# Fitting a nanobody to a DUF6930 domain-containing protein

This site on a DUF6930 domain-containing protein from Pseudomonadota posed a mixed chemical problem. Greasy methionine, phenylalanine and isoleucine side chains lay among a histidine and stretches of exposed backbone, and burying polar groups is costly unless they find new hydrogen-bond partners. All the complexes here were modelled, so structures and binding outcomes alike are predictions rather than measurements.

Target sequence: MPIEPSDYAHNEAWLLFQLNEAPVMTEADGDFNAMAIMEVATGMIFGMELVQVSMSGLPEFLSRKLLADAEGQSGSRPQKLFIATEYHADDLVKVAEAMGIEVERVPAKDLSGITQEAREGFAAHVSGGRIQ

Starting nanobody: QVQLVESGGGLVQPRGSLRLSCAASGFTFKSAIMSWYRQAPGKEREMVSTIFPNGGFKNYSDSVKGRFTISRDNAKNTVYLHMNSLKPEDTAVYYCNAFQSLSEPWGQGTQVTVSS

Co-folded model of the target and the binder:
């Protein structure tokens, strides 16, 4: 069942998702995925990290940074964090649970609607050619 | 609350140069994707350049690539647009914006006029 913003209060739930469809290509540093934390109720992006595509998901140090930055931006922790079942995020799950956040895995299709505007906005930011 | 204040515009001759600045507050600047947009009279606002927080990766529209350079100073919460080889078609109001907000908190912008 799709995740709907209207079902949640502010800072009740966040979600972790990938902003990019195609890898973010660079001239010298390899290719990256952009991983983001969004507040479900408002669609605000509270945090983002670039992760090399060669890594297996989000490593612990980036997971700690991403969650800490999102807490600093929002001013609090959520009760729940949604993550697609298909996305490898074991280290992020461990860090979130240590922070007292309940992690719920949902099918990626249930996140596609709520994340569409952010993903389209991100694509517009990278359009126009190679990242230098 | 998010505030974005653009400055540094002016009247310049063709092939001239300008540096635009955008002072930002009300959000975690060092983690933000920052962009410059421009709007000429009677036209829609268009993306000019984007700079990412991690490593400072940069993107440019085809119309400005090779002539404009985006940069940021996280200590000053400021993003810059260095504009070289200016052309009359670069005449526009220039705005900065942050991706991390889905709202569009547009400032007053800064006017760049390239005389023919």

Numbering runs sequentially along each chain, with no antibody scheme. Each candidate was built on the current lead, initially the starting nanobody.

## CDR2 and the end of CDR1

With phenylalanine 57 to tryptophan and asparagine 59 to tyrosine, predicted binding appeared about the same, and the lead stood. The larger ring at 57 covered the same target residues: Thr26, Phe32, Leu50 and Ile131. Binder position 59 traded hydrogen bonds to the backbone of target Val126 and Ser127 for packing against them, possibly an even exchange.

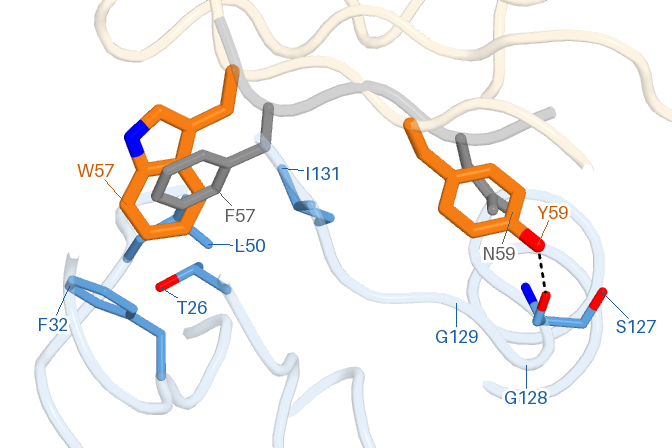
Phenylalanine 57 to tryptophan and asparagine 59 to tyrosine, with old side chains gray, new ones orange, and target residues including Phe32, Leu50 and Ser127 blue. Throughout, dashed lines are the polar contacts of just the one model drawn; only those that persist from model to model count as bonds in the text.

Changing serine 35 to arginine decreased predicted affinity relative to the current lead. The small CDR1 serine had hydrogen-bonded to target His125. Arginine may have been too long for that space, but no reliable complex emerged to show it.

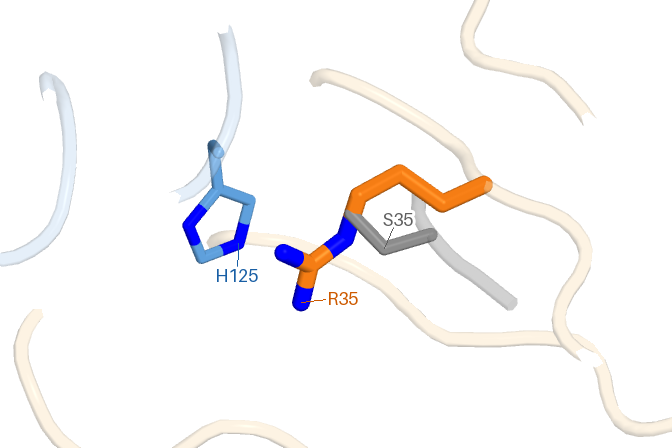
Serine 35 to arginine, beside target His125.

Computed against the current lead, proline 53 to valine with lysine 58 to glycine was negative for binding. The proline had rested on target Met48, while the lysine paired backbone to backbone with target Gln132. Both mutations could loosen CDR2, although the candidate's placement was too uncertain to blame either.

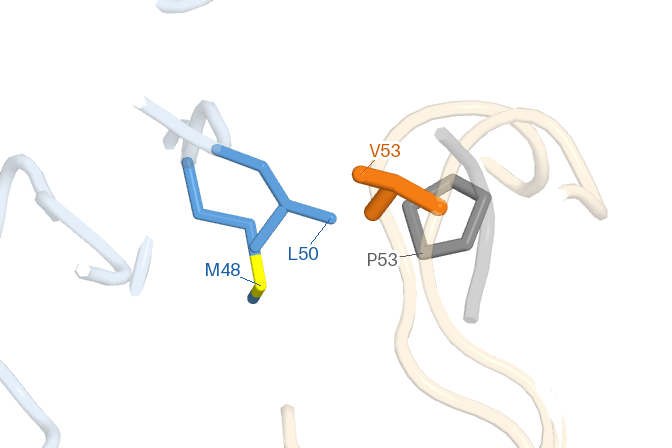
Proline 53 to valine, near target Met48 and Leu50.

## CDR3 along the target backbone

With glutamine 100 to valine and leucine 102 to valine, predicted binding appeared greatly enhanced, and this candidate became the lead. Binder position 100 went from packing against target Ile45 to a backbone-to-backbone hydrogen bond with it. Position 102, previously without a steady partner, bonded likewise to target Gly43 and packed against Gly43, Glu117 and Ala118. Binder Tyr37 and Asn97 also reached target His125. Valine favors extended backbones, which may have helped align the loop, though neither mutation was tested alone.

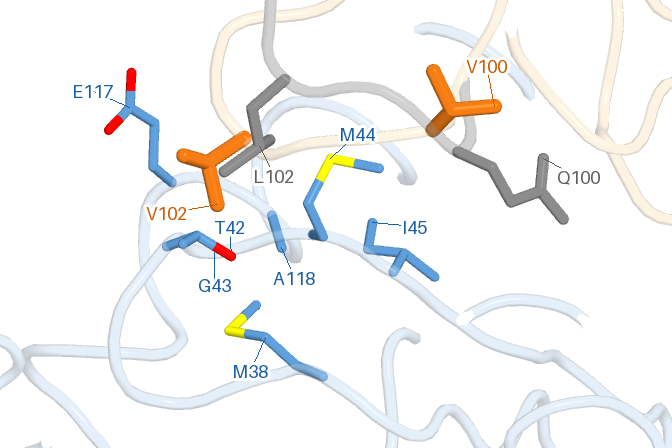
Glutamine 100 to valine and leucine 102 to valine, with target Gly43, Ile45, Glu117 and Ala118.

Changing valine 102 to tyrosine and glutamate 104 to asparagine sharply decreased predicted affinity. Tyrosine lay against target Thr42 and Gly43, giving up the backbone bond and the contacts with target Glu117 and Ala118. Asparagine lost the glutamate's hydrogen bond to target His125. Either loss could have mattered.

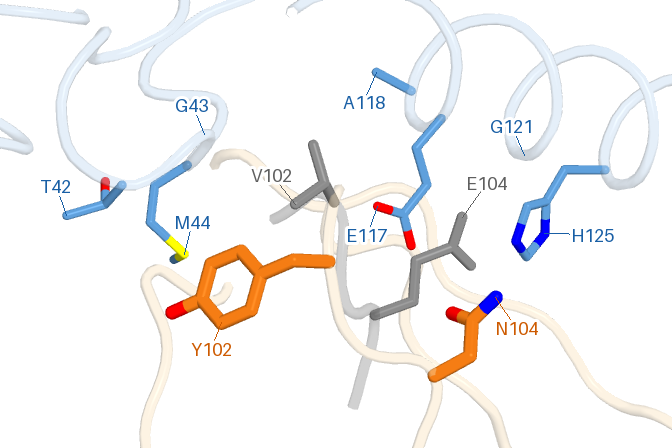
Valine 102 to tyrosine and glutamate 104 to asparagine, with target Thr42, Gly43 and His125.

Computed against the current lead, valine 102 to isoleucine was flat for binding, so valine stayed. Isoleucine kept the backbone bond to target Gly43 and the same packing partners, suggesting that either beta-branched side chain suited this spot.

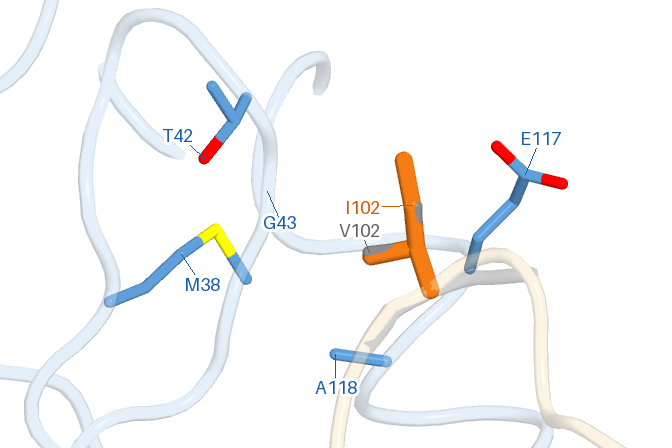
Valine 102 to isoleucine, among target Gly43, Glu117 and Ala118.

## Hydroxyl groups near target His125

With threonine 50 to leucine, predicted binding appeared greatly diminished. This CDR2 threonine had packed against target His125 and hydrogen-bonded to its backbone. Leucine is bulkier and lacks the hydroxyl, a plausible reason why the candidate found no dependable binding position.

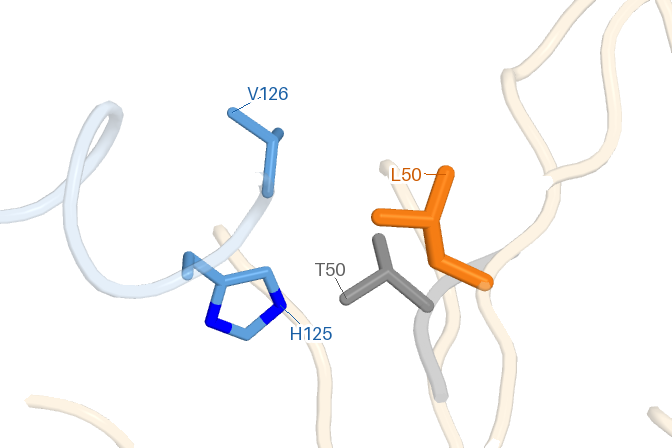
Threonine 50 to leucine, beside target His125 and Val126.

Changing serine 35 to glycine and serine 101 to asparagine left predicted affinity far below the lead's. Glycine dropped the hydrogen bond to target His125, and asparagine only grazed target Thr42 and Met44, where serine had packed against Met44. Binder Tyr37 gained a bond to the histidine, but Asn97 lost its own, and binder Val102 came away from target Gly43.

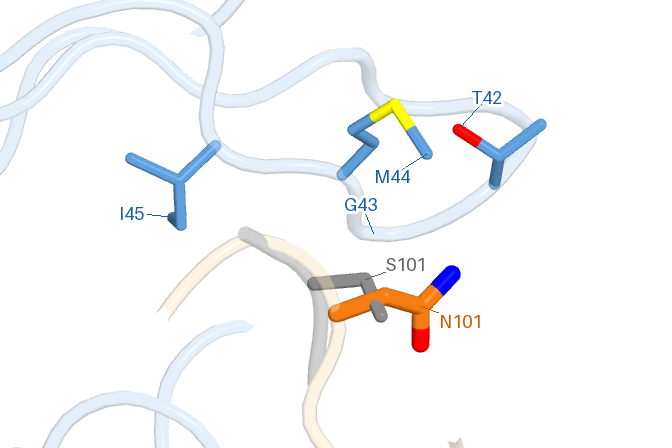
Serine 101 to asparagine, along target Thr42 through Ile45.

## Across CDR1 and CDR2

Computed against the current lead, threonine 28 to isoleucine with serine 31 to leucine was strongly negative for binding. The threonine had hydrogen-bonded to target Gln73 through side chain and backbone, while the serine had no steady partner. Without a trustworthy complex, the contacts could not explain the drop.

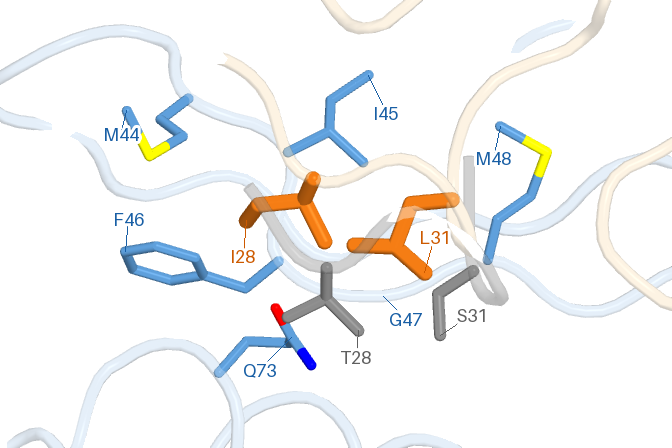
Threonine 28 to isoleucine and serine 31 to leucine, with target Phe46, Met48 and Gln73.

With threonine 28 to methionine and glycine 56 to leucine, predicted binding appeared diminished. Methionine kept the backbone bond to target Gln73 but replaced the side-chain bond with packing. Position 56 still only brushed target Gln132. Binder Phe52, Phe57 and Asn59 each lost contact with part of the target, hinting at a disturbed CDR2.

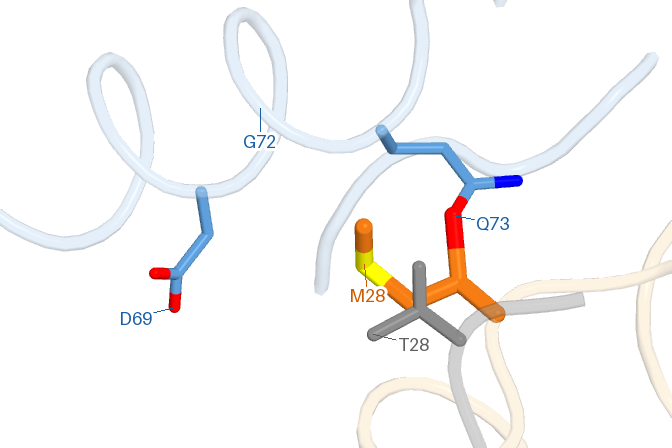
Threonine 28 to methionine, near target Asp69, Gly72 and Gln73.

Changing isoleucine 33 to leucine increased predicted affinity, and the mutation was carried forward. This CDR1 residue retained target Met48 and Phe122 and now reached His125, to which binder Tyr37 also gained a hydrogen bond. The two side chains are the same size, so moving the branch point probably improved the fit.

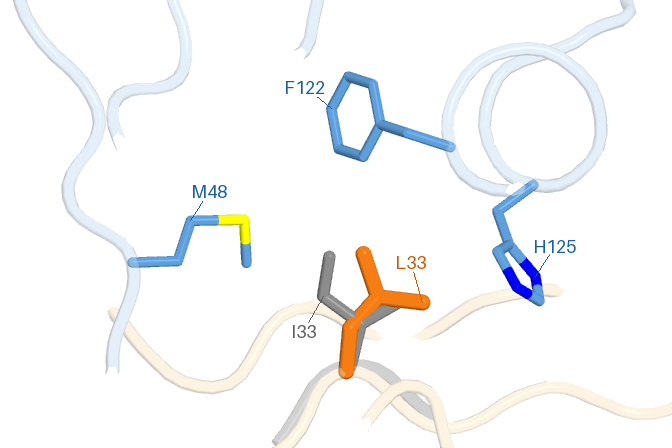
Isoleucine 33 to leucine, with target Met48, Phe122 and His125.

Computed against this new lead, asparagine 54 to serine was flat for binding and was not kept. In the lead, the asparagine merely skimmed target Lys65, and serine similarly skimmed Glu49. This CDR2 position seemed to contribute little.

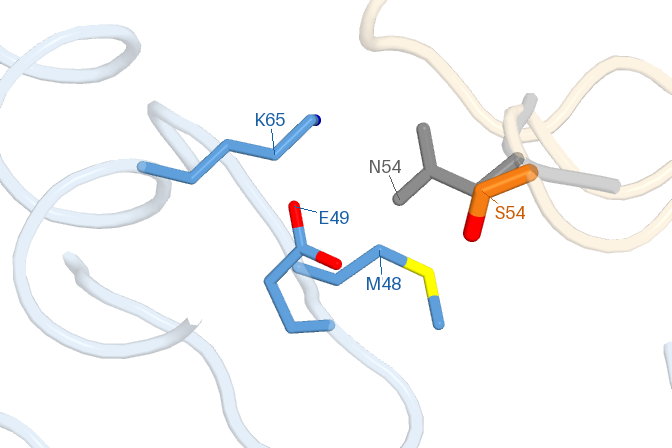
Asparagine 54 to serine, near target Met48, Glu49 and Lys65.

With serine 35 to threonine and glycine 56 to serine, predicted binding appeared much weaker. Threonine kept the bond to target His125 and added packing, while position 56 remained peripheral. However, binder Tyr37 and Asn59 lost their bonds to that histidine. The extra methyl may have crowded the site, or CDR2 may have needed its glycine.

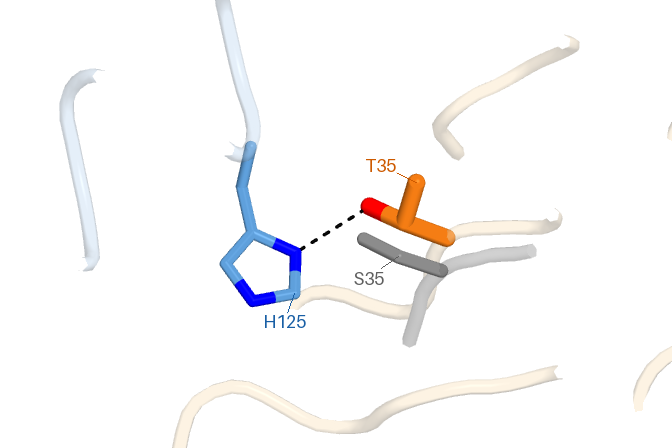
Serine 35 to threonine, beside target His125.

## The hydrophobic patch around target Phe122

Changing phenylalanine 99 to tryptophan in CDR3 greatly decreased predicted affinity. The indole kept target Leu19, Ile45, Ala118, Phe122 and His125 and added Gly121. Other contacts appeared too, but binder Thr28 lost its hydrogen bonds to target Gln73, and binder Tyr37 its bond to the histidine. The larger ring may have shifted how the whole nanobody sat.

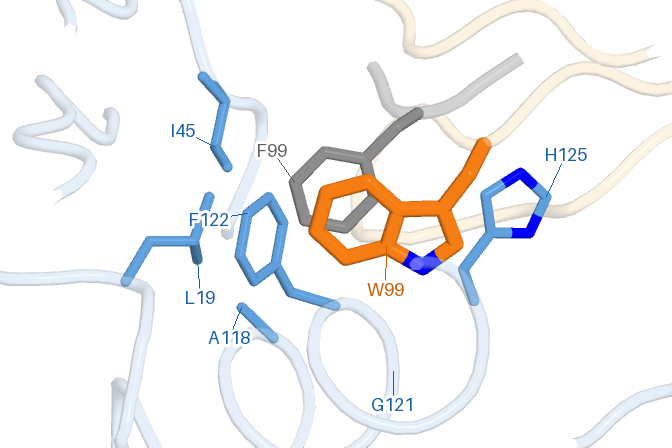
Phenylalanine 99 to tryptophan, among target Leu19, Ile45, Phe122 and His125.

Computed against the current lead, leucine 33 to phenylalanine was strongly negative for binding. The ring touched target Met48 and Phe122 but no longer His125, and binder Phe52 lost its hold on the first two. A rigid aromatic here apparently competed with its neighbor for the same surface.

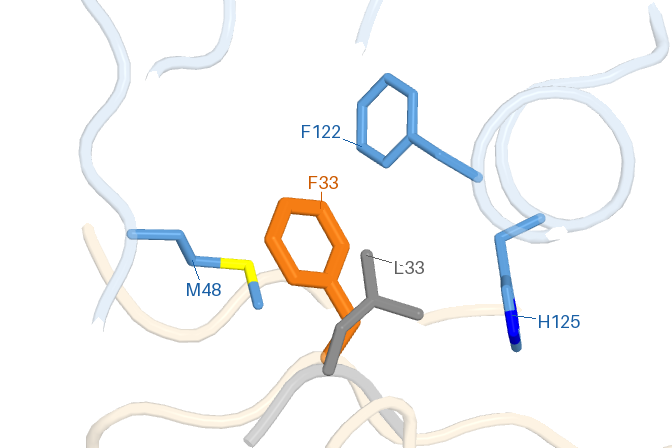
Leucine 33 to phenylalanine, with target Met48, Phe122 and His125.

## From the rim to the center

With serine 101 to isoleucine and glutamate 104 to histidine, predicted binding appeared diminished. Isoleucine packed against target Met44 as serine had, but position 104 lost its bond to target His125. The backbone bond from binder Val102 to target Gly43 also vanished, suggesting that the pair unsettled CDR3.

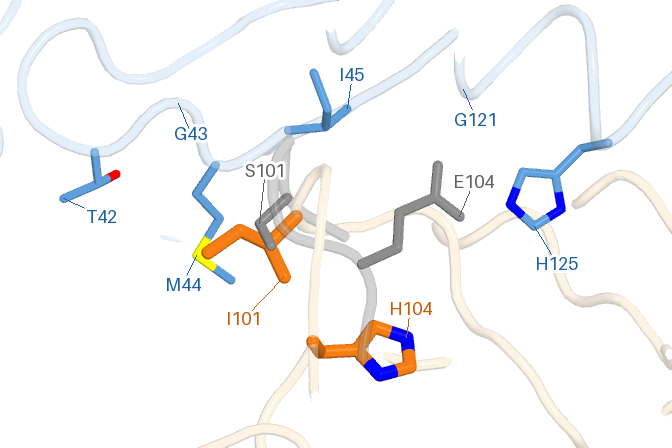
Serine 101 to isoleucine and glutamate 104 to histidine, with target Gly43, Met44 and His125.

Changing serine 31 to leucine and lysine 58 to threonine increased predicted affinity, and both joined the lead. Leucine gave an idle CDR1 position packing against target Asp69, while threonine preserved the backbone pairing with target Gln132. Binder Asn59 engaged target Gly128, although it and Tyr37 lost bonds to the histidine. Neither mutation could be credited alone, but leucine 31 was evidently acceptable here despite its earlier showing alongside isoleucine 28.

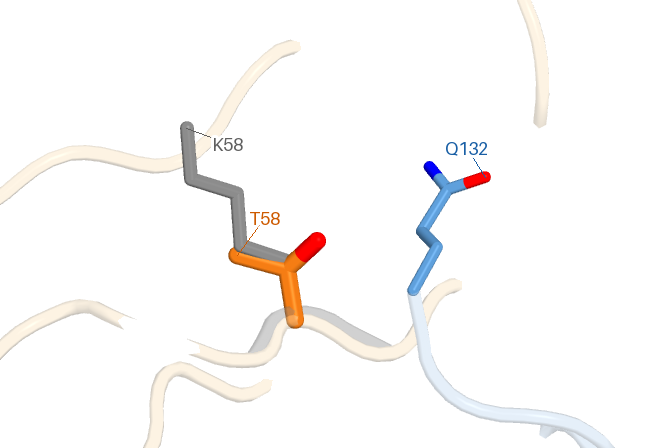
Lysine 58 to threonine, beside target Gln132.

Computed against that lead, threonine 28 to valine with phenylalanine 99 to tyrosine was negative for binding. Valine bonded to target Gln73 through its backbone in place of the lost hydroxyl. Tyrosine added a bond to the backbone of target Ala118, while binder Asn59 swapped its bonds to target Gly128 and Gly129 for bonding to His125. Burying tyrosine's hydroxyl may have cost more than it returned, but the two mutations were not separated.

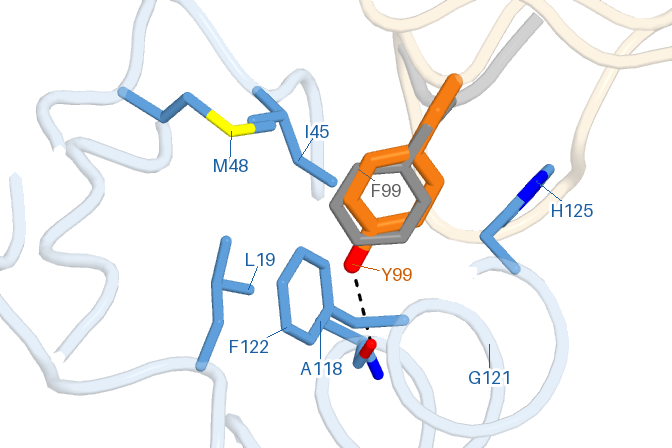
Phenylalanine 99 to tyrosine, among target Leu19, Met48, Ala118 and Phe122.

## The whole interface

The best design carried leucines at 31 and 33, threonine at 58, and valines at 100 and 102. It was predicted to bind far better than the start.

Final nanobody: QVQLVESGGGLVQPRGSLRLSCAASGFTFKLALMSWYRQAPGKEREMVSTIFPNGGFTNYSDSVKGRFTISRDNAKNTVYLHMNSLKPEDTAVYYCNAFVSVSEPWGQGTQVTVSS

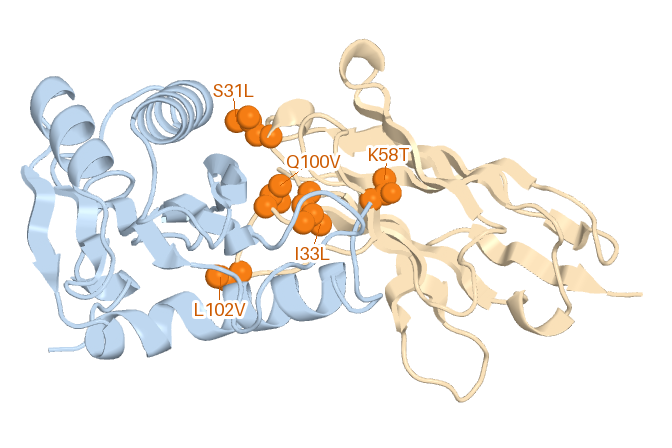
The final complex, with the target pale blue, the binder pale orange, and side chains that differ from the start as orange spheres.

The predictions favored a closely fitted hydrophobic center, with binder Leu33, Phe52 and Phe99 around target Phe122. They also favored surrounding target His125 with polar partners: small hydroxyl-bearing residues at binder 35 and 50, supported by Tyr37 and Asn97.

On the flanks, the models favored backbone pairing. In CDR3 that meant valine at 100 and valine or isoleucine at 102, facing target Ile45 and Gly43. In CDR2, binder Thr58 and Asn59 held the target's tail beside an aromatic at 57.

The main thing to avoid, by these predictions, was extra bulk at binder 33, 35, 50 or 99, even when it added contacts. Candidates replacing binder Thr28, Gly56, Ser101 or Glu104 also fared worse, though those mutations came only in pairs, so their individual roles remained uncertain.